Mutating a nanobody against a YcfA family protein

The target is a YcfA family protein from Cyanobacteriota: MPRKIREFKAEIAREGFVYLPKRGKGSHERWQHPLIKKTLTISGKDGDDVPFYLEKQLTKLLIELQQLRENQE

The starting nanobody, numbered sequentially along its chain: QVQLVESGGGLVQAGGSLRLSCAASGLTSRIRISGWFRQAPGKEREFVAAISRGGLTNYADSVKGRFTISRDNSKNTQYLQMNSLKPEDTAVYYCAAFVAYSGSGKPPQWYWGQGTQVTVSS

Predicted complex (target, then binder):
Amino acid sequence: MPRKIREFKAEIAREGFVYLPKRGKGSHERWQHPLIKKTLTISGKDGDDVPFYLEKQLTKLLIELQQLRENQE
Amino acid sequence: QVQLVESGGGLVQAGGSLRLSCAASGLTSRIRISGWFRQAPGKEREFVAAISRGGLTNYADSVKGRFTISRDNSKNTQYLQMNSLKPEDTAVYYCAAFVAYSGSGKPPQWYWGQGTQVTVSS
Repeated sequence: MPRKIREFKAEIAREGFVYLPKRGKGSHERWQHPLIKKTLTISGKDGDDVPFYLEKQLTKLLIELQQLRENQE
Repeated sequence: QVQLVESGGGLVQAGGSLRLSCAASGLTSRIRISGWFRQAPGKEREFVAAISRGGLTNYADSVKGRFTISRDNSKNTQYLQMNSLKPEDTAVYYCAAFVAYSGSGKPPQWYWGQGTQVTVSS
């Protein structure tokens, strides 16, 4: 079963992505990871299913983040 | 808990330089990423620079070559050296730190300073 947007956002927050609040209202949220110059654009409500393309994007970013973690210390 | 306090902002002529400081207190040994963001009036907050615990740096394209992030672990202080300033760099600059807790059950999270104003006049 696809996970919910709420759960996806919780994971990327734990990975160090920063939510960048916009002026005004909107359904799209931009999340940016400071170490890898990548952004995720999340649309939809917290109770909606995560679209497959967004899960694929996160998978690629987690690989990059794992490489950075190996270089820390 | 980590507390962050920025200093060093001010008014400067285009082409000039400023050095921002950010002093951290609290659980500073748990900081994994140190960074700077900025927000100009009417715009969303944007990434400026970051440095990992291991020294890996990253910069927004708009500041690369002009700004340098650094850290002094003995003082729990991070710095942003800003050279060749342009009016477009005018913004409130925010210090940020990503903290990973161990054994506490708390999720990793970002902490933010209150911001320091940088104004670049032409």

All structures and binding outcomes here are computed predictions, not measurements.

1. Does A100->V tend to improve or spoil binding to the target? It is predicted to improve it. Neither side chain at this CDR3 position keeps steady contact with the target, so the contacts do not explain the gain. This mutant becomes the reference, the best design so far, on which the next is built.

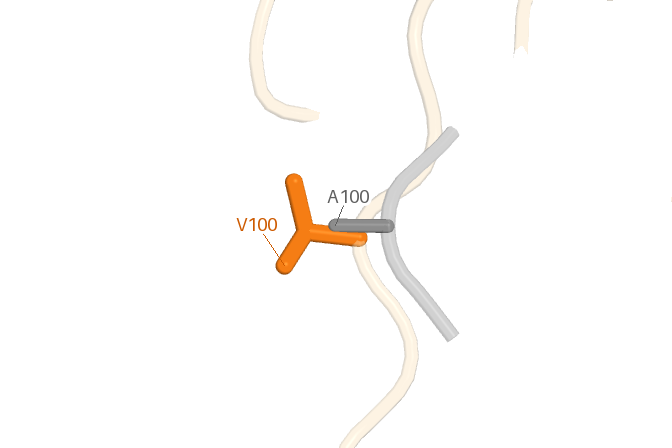
A100->V, with no target residue close enough to draw; close-ups show old side chains in gray, new ones in orange and target residues in blue. Throughout, dashed lines are the polar contacts of just the one model drawn; the discussion ignores those that don't recur across predictions.

2. What happens to binding with S29->Y + V100->A? Predicted binding is roughly unchanged. Neither CDR1 position 29 nor position 100 has a lasting target contact, before or after. Tyrosine might offset the loss of valine, but the contacts do not show how. The reference stays.

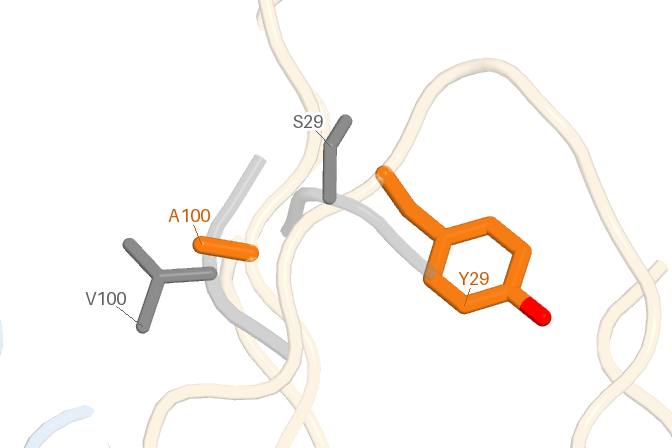
S29->Y + V100->A, with the old binder laid onto the new pose and no target residue close enough to draw.

3. True or false: S52->R + L56->F would favor binding. False; predicted binding is far weaker. In the reference's CDR2, S52 rests against target L35 and hydrogen-bonds to Q72, while L56 meets target L68. The mutant has no reliable binding pose. A long arginine may not fit where serine sits, though the two mutations cannot be separated. Both are dropped.

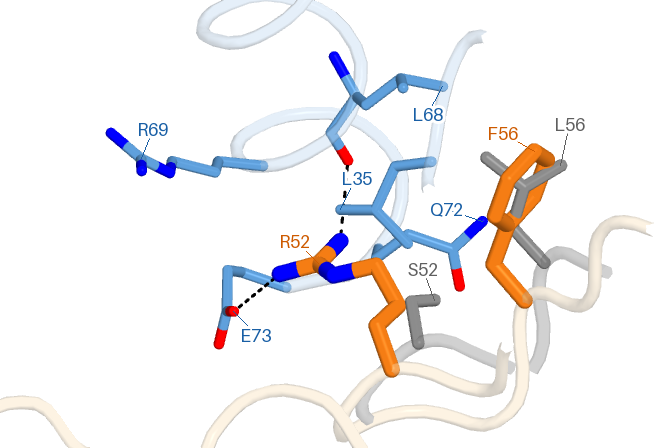
S52->R + L56->F beside target L35, L68, R69, Q72 and E73.

4. Does S52->N give better affinity than the reference has? No, predicted affinity is about equal. Asparagine keeps the contact with target L35 and loses the hydrogen bond to Q72, suggesting that this bond matters little here. Serine stays.

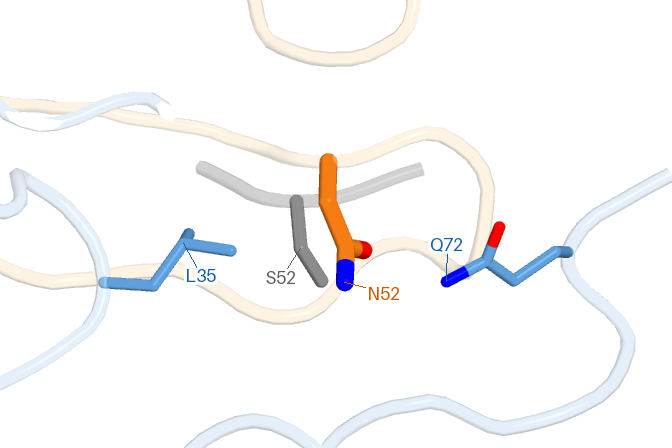
S52->N beside target L35 and Q72.

5. How does N58->R + G105->S affect affinity? Predicted affinity increases. In CDR2, N58 already hydrogen-bonds to the backbone of target P34 and I36 and touches L35. Arginine keeps those bonds and lies against all three residues, as its long stem and hydrogen-bonding tip allow. Position 105 in CDR3 makes no steady contact either way.

Elsewhere, binder F37 gains contact with target P34, and binder K64 is no longer near the like-charged target K37. Binder E44 and F47 lose contacts with target R23 and Q32, respectively. Arginine seems the likelier contributor, but is not tested alone. Both mutations enter the reference.

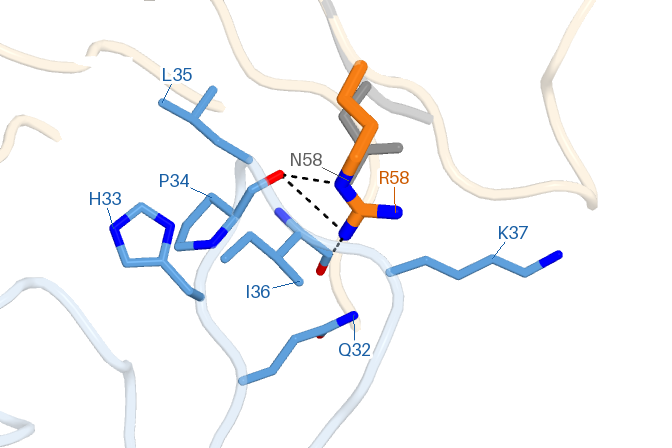
N58->R beside the target stretch from Q32 to K37.

6. Would S52->N impair recognition of the target by this new reference? Yes, predicted recognition is impaired. Both side chains touch target L35, but binder F37 loses target L20 and P34, binder A50 loses P34, and binder K64 again approaches target K37. The larger residue may nudge the binder out of its close fit. Serine stays.

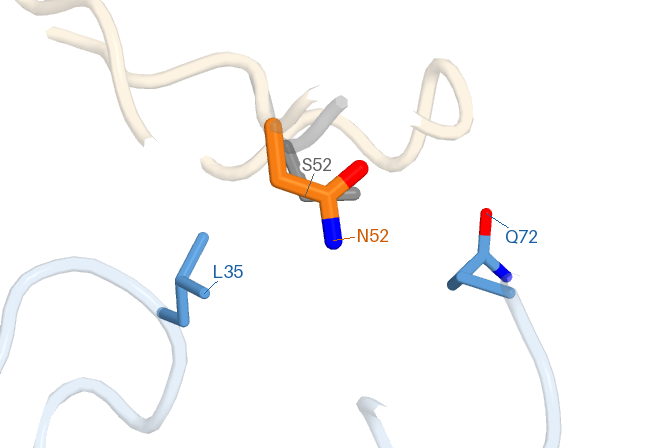
S52->N near target L35 and Q72.

7. Does R58->N + F98->N tend to help or harm binding? It is predicted to harm it severely, and no dependable pose emerges. The mutant gives up both the arginine along target P34 to I36 and the CDR3 ring lying on target E15 and G16. Since earlier designs dock with N58, losing F98 is the stronger suspect. Neither mutation is kept.

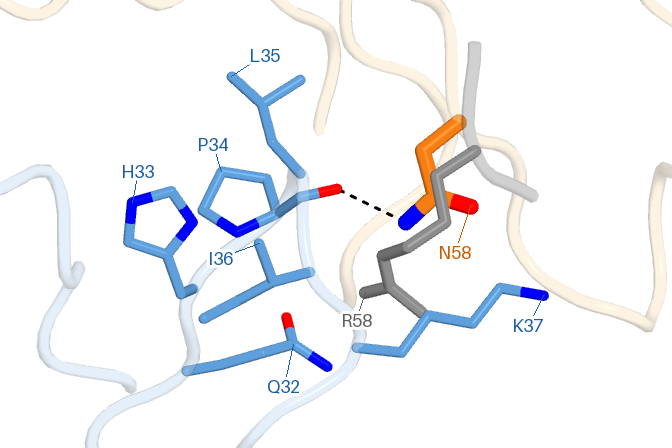
R58->N beside target Q32 to K37.

8. What happens if we go with R32->Q + S52->N? Predicted binding hardly changes. In CDR1, glutamine removes a positive charge near target R69 and forms no steady contact. N52 touches target L35 and here hydrogen-bonds to Q72.

Binder F47 and the backbone of Y59 gain contacts with target K37, binder F37 and A50 lose target P34, and R58 trades its bond to the P34 backbone for one to L35. These shifts may cancel. The reference stays.

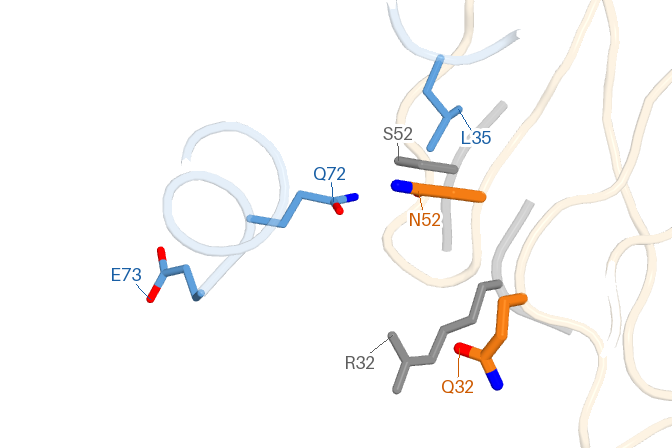
R32->Q + S52->N, with target L35, Q72 and E73.

9. True or false: R32->Q alone would favor binding. False; predicted binding is about the same. Glutamine again ends the like-charge pairing with target R69 without adding a contact, so that repulsion appears to cost little. R32 stays.

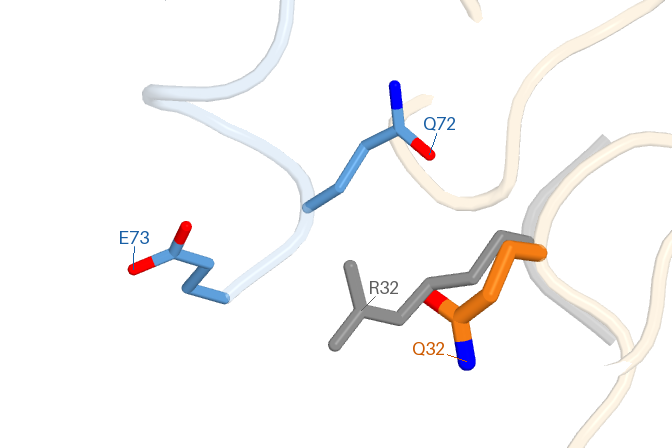
R32->Q, with target Q72 and E73.

10. Does S52->N + K106->Y give better affinity than the reference has? No, predicted affinity is poorer. Position 52 still meets target L35, and neither lysine nor tyrosine at CDR3 position 106 steadily touches the target. S52->N alone also sets this reference back, so it may account for the loss. Both are dropped.

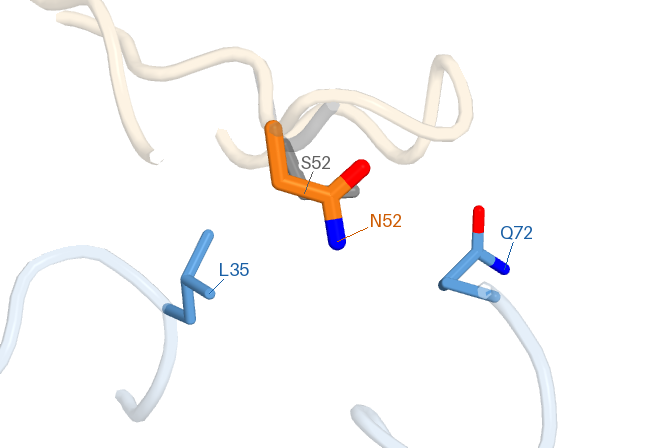
S52->N next to target L35 and Q72.

11. What is the effect of R58->L + F98->S on affinity? Predicted affinity falls sharply, with no convincing pose. Leucine's side chain cannot hydrogen-bond to the backbone of target P34 and I36, and serine offers little surface to cover E15 and G16. Either loss could contribute, and the reference stays.

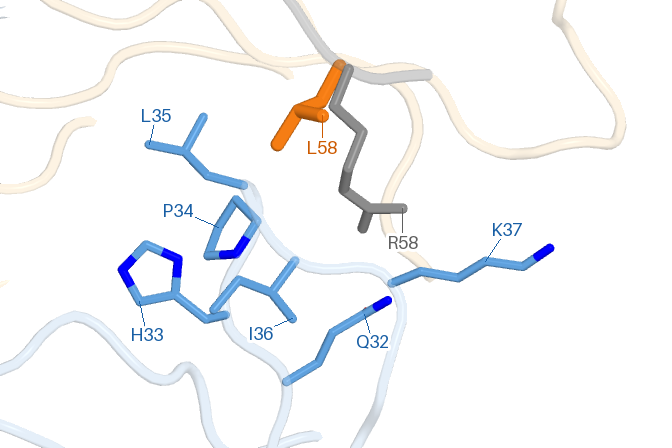
R58->L beside target Q32 to K37, with the mutant laid onto the earlier design's pose.

12. Is it true that R58->L + P108->D would impair recognition? True, as modelled, and the binder adopts a different pose. Position 58 leaves target P34 to I36, and its leucine settles on target T59 and K60. In CDR3, P108 rests against target R14; aspartate forms a salt bridge with R14 but also presses against the like-charged E15. The new contacts apparently fail to replace the old ones, and neither mutation is kept.

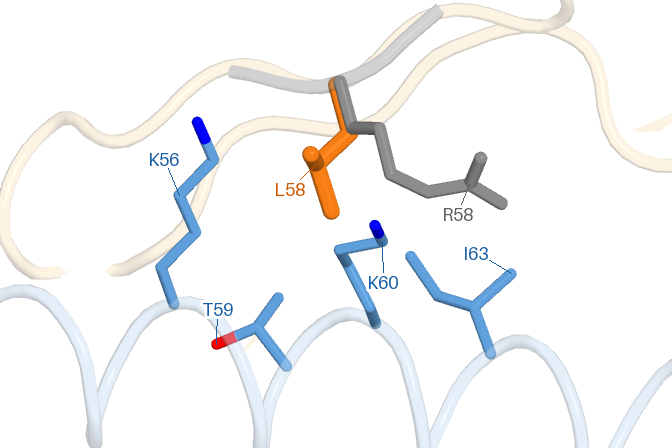
R58->L near target K56, T59, K60 and I63, with the old binder laid onto the new pose.

13. Does R32->Q + L56->Y tend to improve or spoil binding? It is predicted to improve it. Position 32 again sheds its charge near target R69. Whereas L56 touches only target L68, tyrosine reaches L35, L68 and Q72. Its broad ring and polar tip plausibly suit this patch of two leucines and a glutamine. Since R32->Q alone makes no clear difference, tyrosine probably supplies the gain. Both mutations enter the reference.

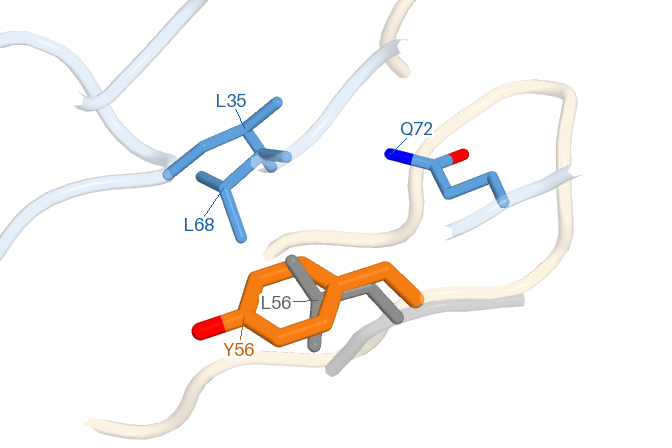
L56->Y among target L35, L68 and Q72.

14. What happens to binding with F98->L? Predicted binding gets much weaker, and no trustworthy pose remains. F98 lies on target E15 and G16, where glycine's lack of a side chain can let a flat ring approach the backbone. Branched leucine is also hydrophobic, so shape and size seem to matter. F98 stays.

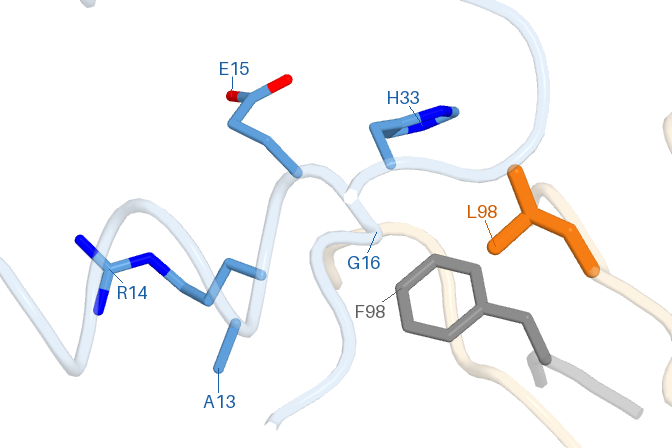
F98->L beside target A13 to G16 and H33.

15. True or false: F98->N would favor binding. False; predicted binding is far weaker. In place of the ring's contact with target E15 and G16, asparagine only grazes A13 and G16. The backbone of binder G54 also loses its hydrogen bond to target Q72. A small polar group apparently cannot stand in for the ring, and F98 stays.

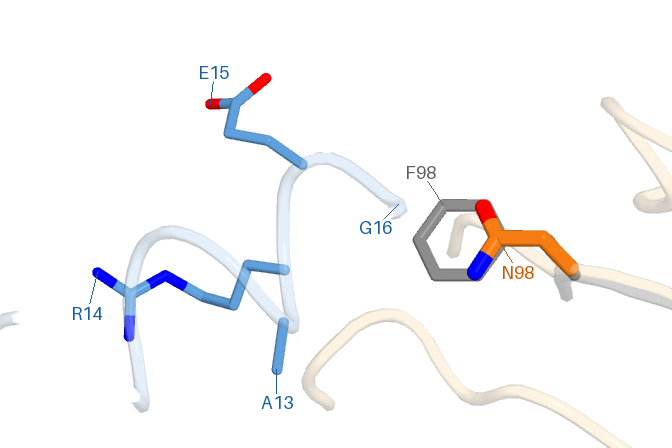
F98->N beside target A13, R14, E15 and G16.

16. With Y56 in place, does S52->N give better affinity? No, predicted affinity is about equal. Contact with target L35 survives, while the hydrogen bonds to target Q72 from position 52 and the G54 backbone both disappear, at no clear cost. Serine stays.

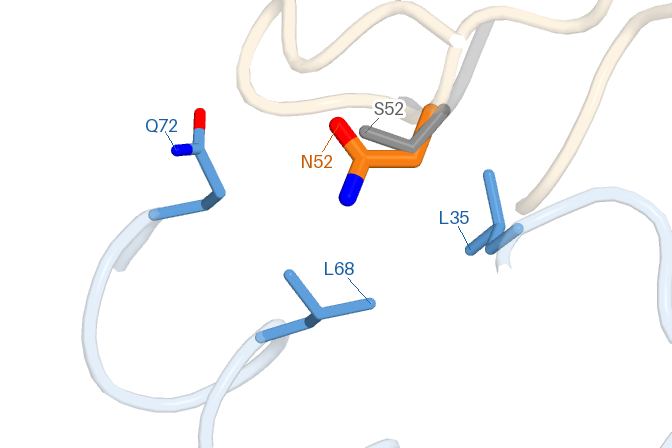
S52->N beside target L35, L68 and Q72.

The best design overall is mutant 13, carrying R32->Q + L56->Y + N58->R + A100->V + G105->S. It is predicted to bind far better than the starting nanobody, with moderate confidence in the modelled interface.

Its sequence: QVQLVESGGGLVQAGGSLRLSCAASGLTSRIQISGWFRQAPGKEREFVAAISRGGYTRYADSVKGRFTISRDNSKNTQYLQMNSLKPEDTAVYYCAAFVVYSGSSKPPQWYWGQGTQVTVSS

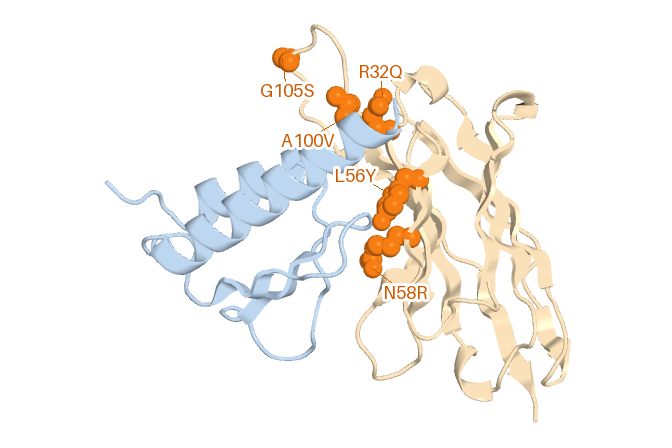
The final complex, with the target pale blue, the binder pale orange and side chains that differ from the start as orange spheres.

What does this target want from a binder? The predictions favor phenylalanine at binder position 98, covering target E15 and G16. In CDR2 they favor tyrosine at 56, spanning target L35, L68 and Q72; arginine at 58, bonding to the backbone of P34 and I36; and a small serine at 52. They also favor valine at 100, for reasons the contacts leave open.

The other supporting contacts are largely hydrophobic and mostly untested by mutation. Binder F37, F47, A50, W110 and W112 together cover target V18, L20 and P34, with W110 also bonding to the G16 backbone. Binder I33 meets target L35, P107 and P108 meet target R14, and D61 pairs with target K37.

Above all, the predictions argue against replacing F98: every mutant that does so fares far worse. They also discourage enlarging S52, where asparagine is neutral at best. Leucine at 58, aspartate at 108 and arginine at 52 appear only in poorer double mutants, so they are suspect, though their individual effects are unknown.